The target is a PadR N-terminal domain-containing transcription regulator from Bacillota.

Target sequence: MAREKYQTLTEQMFYILICLKNEACGVDIMKMAAELTDGRVLIGPGTLYSLLDNFVKEKMIIETKTENRKKSYIITNLGEEMLEKEYRRLTKQKSDYEALVKGGGQDER

Starting nanobody binder, numbered sequentially: EVQLVESGGRLVRTGGSLRLSCAASGSLSSFYDIGWFRQAPGKEREVVALIYSSDGRTWHADFVKGRFTISRDNAKNTVYLQMNSLKPEDTAVYYCAAIDEETLKTYWGQGTQVTVSS

Predicted complex (target, then binder):
């Protein structure tokens, strides 16, 4: 089940799902992820299509069309749920670091 | 345990309009995505339109180009596909489908035939 399988998302998974908030094909996903992250997140084709296959199987995305032998996808409600869950997890991590490392550091006032 | 029943498919002339209905035996609020799909002879099944149950947002495939509109009536537990400016290429069996929020199982209707004549 997707909720049990993906308790966290890798950064590649996170940006794939962000890109698929609008319909896109694999080539577009690789391009958009690189552009959104200024080249920090690069997703190779093998990794990408393996993740897309798994996301379809887990019903986090759905195949929309095939055009010129390229498949396009769009996120589902479940996929958006998983993305939001990861966002909240990251927000908590950021908050913990701020409170326990920055806030408790050199300035106690 | 949930049944989806499509209706409204028939023979219609090019340029005509048609509204398909999908009646659900359970509450539609228990599904994540609800959508219309179609399958033409010799082709793969393809998604036509989706409703995101969480916020009511809709998505439509490019090939319907503003000609089709998905909508729903929660009081009647029914989802619709309004089809305008029909073309022969729209000839297909149209299916309604929904994903169960708890089990993630996809439920399919039996399909309704739409035939668009020249």
């Amino acid at each position: 089940m997707a909720r049990e399988k993906y308790q966290t998302l890798t950064e590649q998974m996170f940006y794939i799902l962000i890109c698929l908030k609008n319909e896109a094909c694999g080539v577009d996903i690789m391009k958009m992820a690189a552009e959104l992250t200024d080249g920090r997140v690069l997703i190779g084709p093998g990794t990408l299509y393996s993740l897309l296959d798994n996301f379809v199987k887990e019903k986090m995305i759905i195949e929309t069309k095939t055009e010129n032998r390229k498949k396009s996808y769009i996120i589902t409600n479940l996929g958006e749920e998983m993305l939001e869950k990861e966002y909240r997890r990251l927000t908590k991590q950021k908050s913990d670091y701020e409170a326990l490392v920055k806030g408790g550091g050199q300035d106690e006032r | 345990e949930v049944q989806l029943v499509e209706s409204g498919g028939r023979l219609v002339r090019t340029g005509g309009s048609l509204r398909l209905s999908c009646a659900a035996s359970g509450s539609l609020s228990s599904f994540y995505d609800i959508g219309w799909f179609r399958q033409a002879p010799g082709k793969e099944r393809e998604v036509v339109a989706l409703i995101y149950s969480s916020d009511g947002r809709t998505w439509h495939a490019d090939f319907v180009k503003g000609r089709f509109t998905i909508s729903r009536d929660n009081a009647k537990n029914t989802v619709y596909l309004q089809m305008n400016s029909l073309k022969p290429e729209d000839t297909a069996v149209y299916y309604c489908a929904a994903i169960d929020e708890e089990t993630l199982k996809t439920y399919w209707g039996q399909g309704t035939q739409v035939t668009v004549s020249s």

Every structure and every effect on binding described here is predicted by computation rather than measured.

## Step 1: Asp33Leu + Thr106Arg

The starting design is the first template, meaning the best design so far. Its Asp33, in CDR1, lies against target Thr76 and Asn77 and hydrogen-bonds to the Asn77 backbone, while Thr106, in CDR3, hydrogen-bonds to target Lys59. Does Asp33Leu + Thr106Arg weaken the interaction between binder and target?

Prediction: Yes, the modelled interaction weakens greatly. No reliable bound arrangement emerges. Arginine may be repelled by Lys59, and a leucine side chain cannot hydrogen-bond, but this step does not separate the two effects.

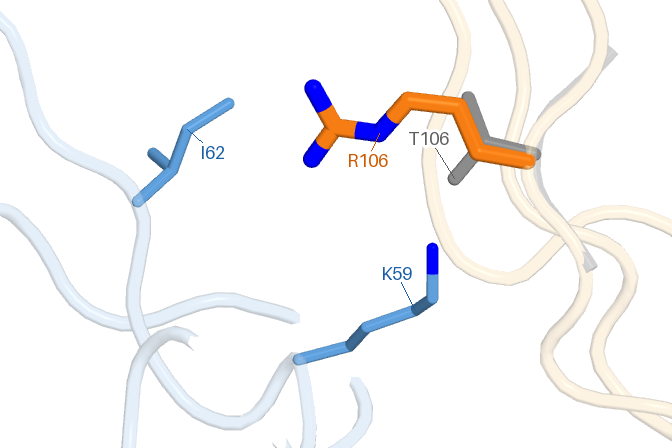
Thr106Arg overlaid on the template's pose near target Lys59 and Ile62, with the old side chain gray, the new one orange and target residues blue. Throughout, dashed lines are the polar contacts of just the one model drawn; some don't hold up in repeat predictions, and the text doesn't count them.

## Step 2: Ile99Phe + Thr106Asp

Binder Ile99, in CDR3, only grazes target Lys59, the hydrogen-bond partner of binder Thr106. Does Ile99Phe + Thr106Asp strengthen the binder's hold on the target?

Prediction: No, predicted binding gets far weaker. The binder cannot be placed with confidence. Although aspartate would seem to suit a lysine, the bulky ring may crowd this spot, or aspartate may fail to reproduce threonine's geometry.

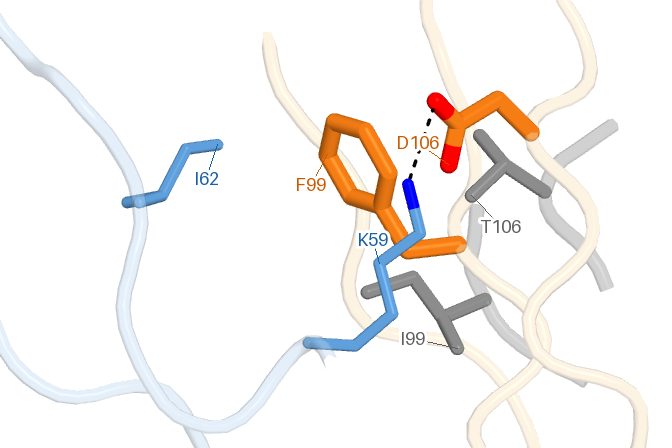
Ile99Phe + Thr106Asp beside target Lys59 and Ile62.

## Step 3: Glu101Arg

Binder Glu101, in CDR3, hydrogen-bonds through its backbone to target Arg3. Does the Glu101Arg variant show enhanced affinity over the template?

Prediction: Yes, computed affinity is enhanced, and this variant becomes the template. Arg101 keeps the same backbone bond, so the contacts do not explain the gain. A positive side chain may simply be more comfortable than a negative one near target Glu81.

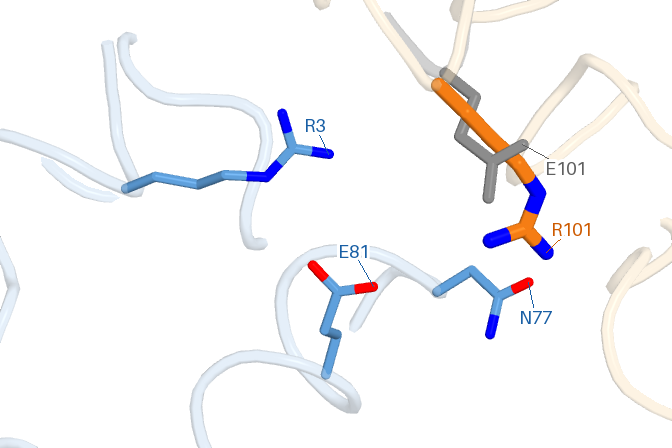
Glu101Arg with target Arg3, Asn77 and Glu81.

## Step 4: Tyr32Phe

Binder Tyr32, in CDR1, rests against the target helix at Asn77, Leu78 and Glu81, and hydrogen-bonds to target Arg3 and Glu81. Does Tyr32Phe weaken the interaction?

Prediction: Yes, it is expected to weaken the interaction. Phenylalanine preserves the ring's packing but loses the hydrogen bonds, which suggests that the tyrosine hydroxyl is useful among these charged neighbours.

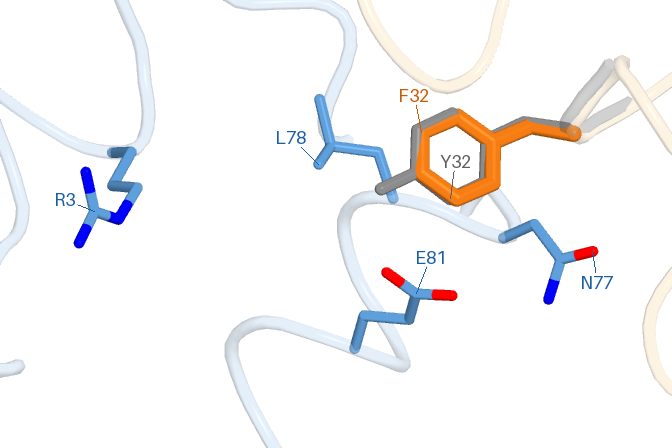
Tyr32Phe among target Arg3, Asn77, Leu78 and Glu81.

## Step 5: Tyr52Asp + Arg57Phe

In CDR2, binder Tyr52 hydrogen-bonds to the backbone of target Ile75 and lies against Thr76, Asn77 and Glu80. Binder Arg57 forms a salt bridge with target Glu80, though it is also near the positive target Lys21. Does Tyr52Asp + Arg57Phe strengthen binding?

Prediction: No, modelled binding gets much weaker. No trustworthy complex results. The pair probably removes both the tyrosine's packing and the salt bridge while setting a negative charge beside Glu80, and the share of each substitution is unknown.

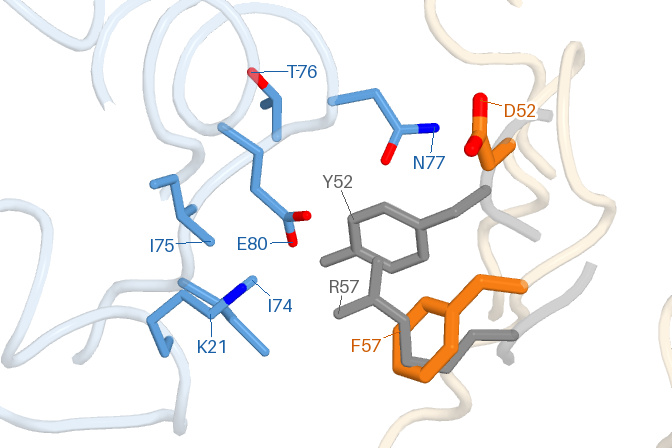
Tyr52Asp + Arg57Phe with target Lys21, Ile75, Thr76, Asn77 and Glu80.

## Step 6: Asp100Ser

Binder Asp100, in CDR3, has no persistent contact with the target. Does the Asp100Ser variant show higher affinity than the template?

Prediction: No, predicted affinity is comparable, and the template keeps Asp100. Serine also stays clear of the target, which likely explains the indifference. Binder Leu104 picks up a contact with target Arg3, to no evident benefit.

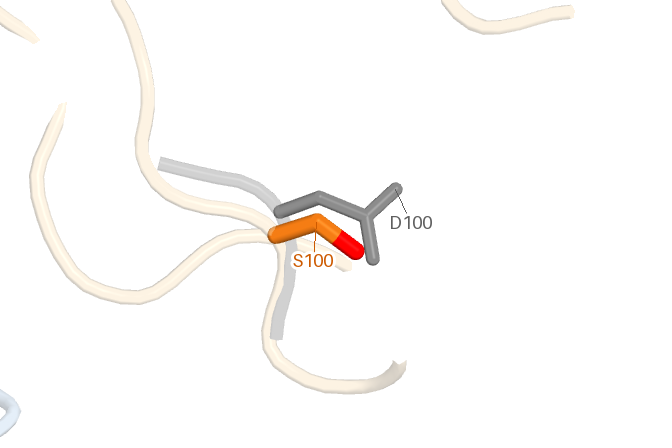
Asp100Ser, with no target residue near enough to draw.

## Step 7: Asp33Leu + Lys105Glu

Binder Asp33 touches target Thr76 and Asn77 and bonds to the latter's backbone, while Lys105, in CDR3, just brushes target Lys59. Does Asp33Leu + Lys105Glu weaken the interaction?

Prediction: No, the computed interaction is essentially unaffected, and neither substitution is kept. Leu33 retains only the Thr76 contact, and Glu105 remains marginal. The binder's framework gains contacts with target Lys65 and Thr66 and loses those with Ile62, while binder Tyr52 leaves target Glu80. Since leucine is tolerated here, Thr106Arg is the likelier cause of the loss in step 1.

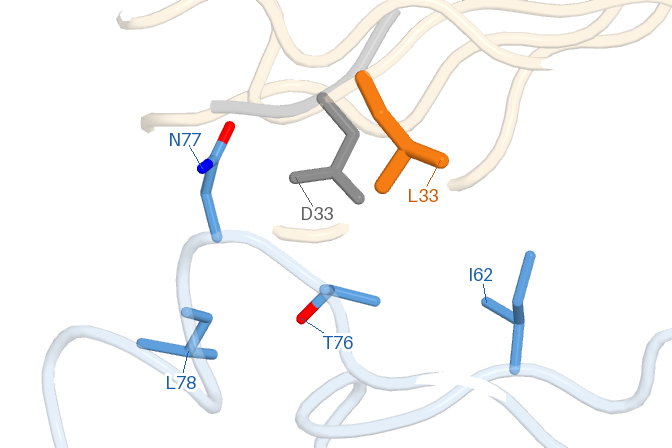
Asp33Leu near target Ile62, Thr76, Asn77 and Leu78.

## Step 8: Trp59Met + Leu104Val

Binder Trp59, in CDR2, covers target strand residues Thr64 and Ile74. Binder Leu104, in CDR3, touches target Met1 and Leu78, and its backbone hydrogen-bonds to target Lys59. Does Trp59Met + Leu104Val strengthen the binder's hold?

Prediction: Yes, it strengthens predicted binding, and both substitutions join the template. Met59 keeps the Ile74 contact, and Val104 settles against target Lys59. In the binder's framework, Glu44 hydrogen-bonds to target Thr66, Glu46 meets target Lys65, and Val47 bonds backbone to backbone with target Thr64. In exchange, binder Tyr32 loses its hydrogen bond to target Glu81, Val47 its contact with target Ile62, and Asp62 its salt bridge with target Lys65. Smaller side chains may let the framework approach the strand, but neither substitution can be credited alone.

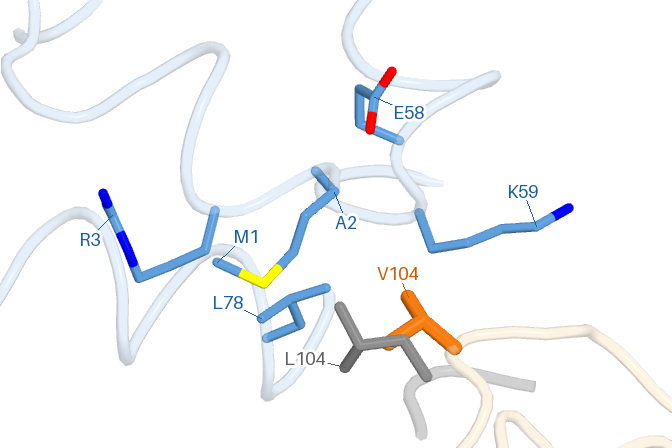
Leu104Val with target Met1, Arg3, Glu58, Lys59 and Leu78.

## Step 9: Ser53Asp

The backbone of binder Ser53, in CDR2, hydrogen-bonds to target Asn77. Does the Ser53Asp variant show enhanced affinity over the template?

Prediction: No, modelled affinity is sharply diminished. Asp53 makes no lasting target contact, binder Ser54 loses its own backbone bond to Asn77, and binder Tyr52 comes off target Glu80. A larger, charged side chain probably displaces this stretch of the loop.

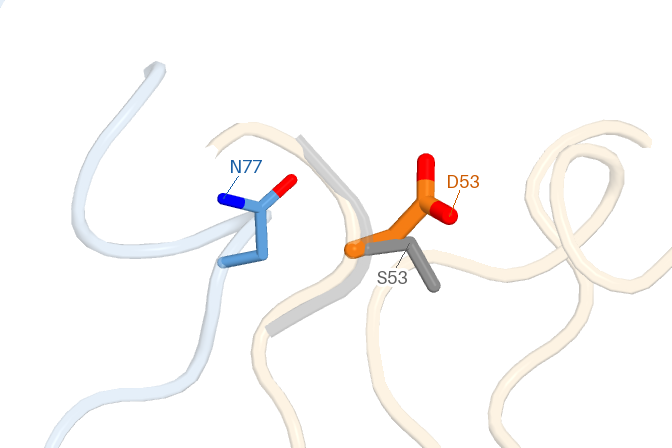
Ser53Asp beside target Asn77.

## Step 10: Thr106Val

Binder Thr106 offers its hydroxyl to target Lys59, whereas valine has nearly the same shape with a methyl in that place. Does Thr106Val weaken the interaction?

Prediction: Yes, the computed interaction weakens severely. Val106 still touches Lys59 but cannot hydrogen-bond to it, and binder Ile99 loses its contact with that lysine. Binder Tyr32 regains its bond to target Glu81, without making up the loss. With shape so well conserved, the hydroxyl is likely what matters.

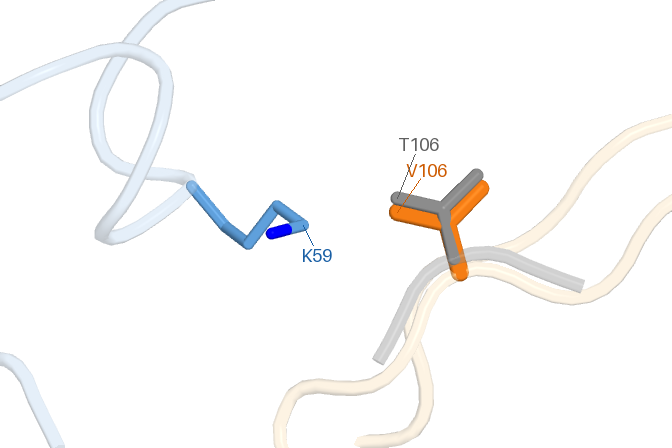
Thr106Val next to target Lys59.

## Step 11: Asp33Asn

Binder Asp33 still sits against target Thr76 and Asn77, hydrogen-bonded to the Asn77 backbone. Does Asp33Asn strengthen the binder's grip?

Prediction: Yes, it strengthens predicted binding by a large margin, and the variant becomes the template. Asn33 keeps the hydrogen bond and the Thr76 contact, though it no longer packs against Asn77. A neutral amide probably costs less to bury than a carboxylate. Leucine in step 7 also removes the charge but sacrifices the bond, which could explain why that variant only breaks even.

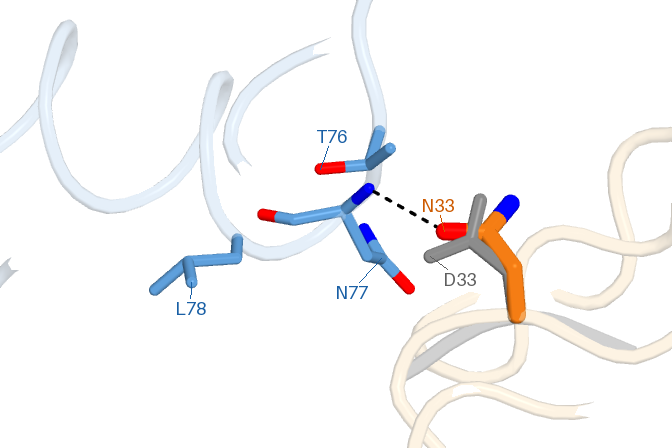
Asp33Asn with target Thr76, Asn77 and Leu78.

## Step 12: Lys105Glu

Binder Lys105 makes only glancing contact with the like-charged target Lys59. Does the Lys105Glu variant show greater affinity than the template?

Prediction: No, expected affinity is comparable, so lysine stays. Glu105 hardly reaches Lys59 either and forms no salt bridge. Opposite charges probably offer little when they remain mostly surrounded by water.

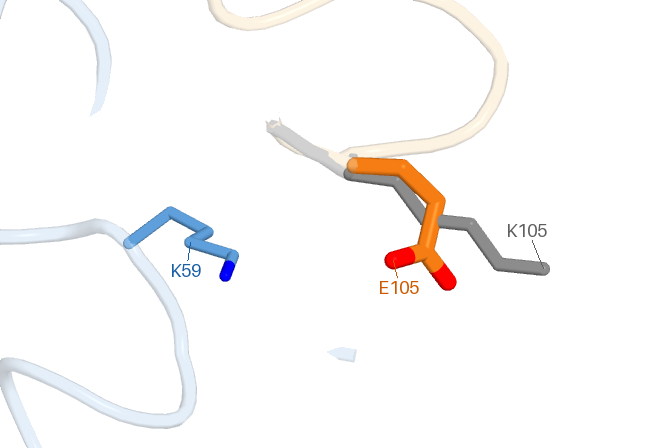
Lys105Glu near target Lys59.

## Step 13: Tyr52Pro + Arg101Ile

Binder Tyr52 bonds to the target Ile75 backbone and rests on Thr76, Asn77 and Glu80. In this template, binder Arg101 forms a salt bridge with target Glu81. Does Tyr52Pro + Arg101Ile weaken the interaction?

Prediction: Yes, the modelled interaction is far weaker. The binder's position is too uncertain to assign contacts. Proline lacks the aromatic ring and hydroxyl and may distort CDR2, while isoleucine cannot form a salt bridge. Either or both could be responsible.

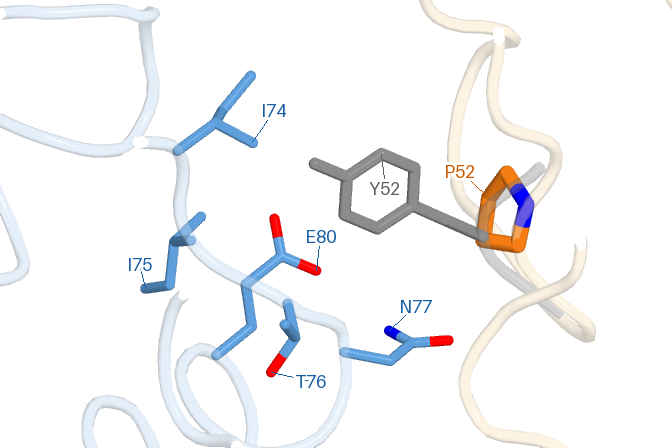
Tyr52Pro overlaid on the template's pose, with target Ile74, Ile75, Thr76, Asn77 and Glu80.

## Step 14: Ser53Leu + Lys105Phe

Binder Ser53 bonds through its backbone to target Asn77, and binder Lys105 skims target Lys59. Does Ser53Leu + Lys105Phe strengthen binding?

Prediction: No, computed binding gets much weaker. The variant has no dependable docking position. Leu53 is the stronger suspect, since aspartate there is harmful and position 105 tolerates a charge reversal, but phenylalanine may contribute.

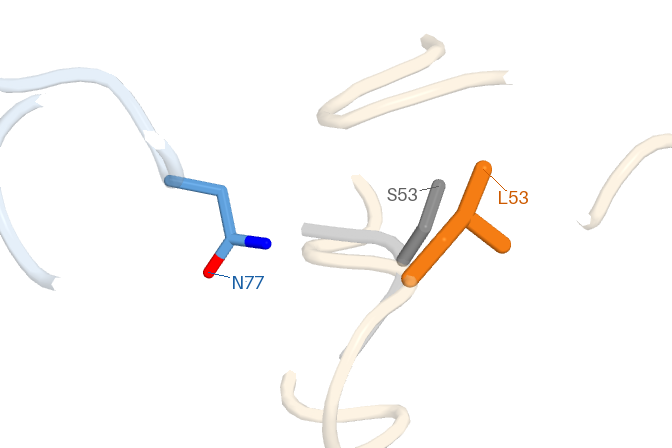
Ser53Leu beside target Asn77.

## Step 15: Lys105His

Binder Lys105 lies at the edge of the interface, scarcely meeting target Lys59. Does the Lys105His variant show enhanced affinity over the template?

Prediction: No, predicted affinity is comparable, and the template is unchanged. Histidine makes the same faint contact as lysine and glutamate, suggesting that this side chain contributes little.

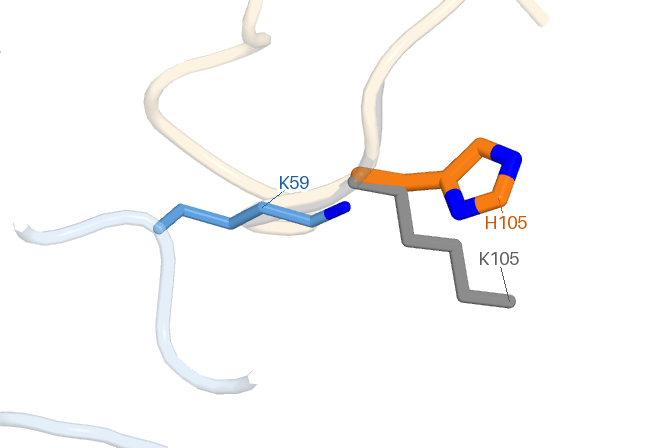
Lys105His near target Lys59.

## Step 16: Ser54Trp

Binder Ser54, in CDR2, hydrogen-bonds to target Asn77 through both backbone and side chain. Does Ser54Trp weaken the interaction?

Prediction: Yes, it weakens the modelled interaction. Trp54 keeps the backbone bond and leans on target Asn77 and Glu81, but the side-chain bond is gone. Glu81 also loses its packing with binder Tyr32 and its salt bridge with binder Arg101, so the large ring seems to displace better interactions than it supplies.

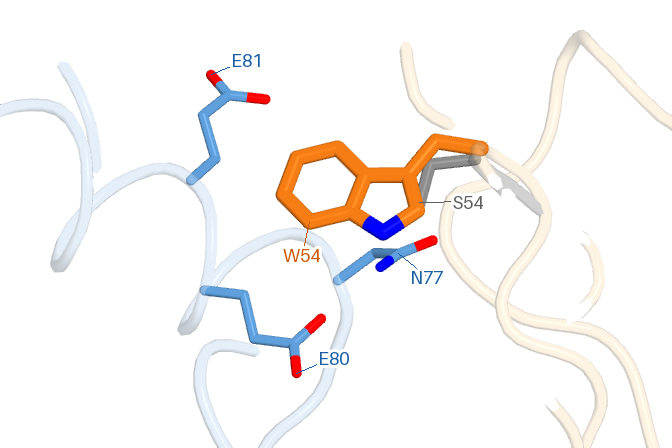
Ser54Trp with target Asn77, Glu80 and Glu81.

## The resulting design

The best design carries Asp33Asn + Trp59Met + Glu101Arg + Leu104Val. It is predicted to bind far better than the start, with a confidently modelled interface.

Its sequence: EVQLVESGGRLVRTGGSLRLSCAASGSLSSFYNIGWFRQAPGKEREVVALIYSSDGRTMHADFVKGRFTISRDNAKNTVYLQMNSLKPEDTAVYYCAAIDRETVKTYWGQGTQVTVSS

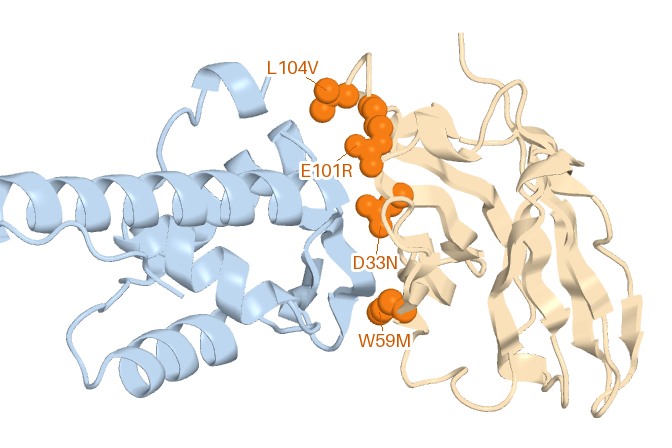
The whole final complex, with the target pale blue, the binder pale orange and side chains that differ from the start as orange spheres.

## What this target wants

The predictions favor a binder centred on the target stretch from Ile75 to Glu81. Against it, they favor tyrosine at binder position 32, a neutral hydrogen-bonding asparagine at 33, small serines at 53 and 54, and arginine at 101 facing target Glu81. Binder Tyr52 and Arg57 also appear worth keeping, although each is changed only alongside another residue.

At target Lys59, the predictions favor the hydroxyl of binder Thr106. The smaller binder residues Met59 and Val104 are favored as a pair, with the framework lying along target Thr64 to Thr66. Binder positions 100 and 105 respond little to the single substitutions tried.

The changes to avoid, according to the predictions, are removing the hydroxyl at binder position 32 or 106, adding bulk at 53 or 54, and placing a negative charge at 33, 53 or 101.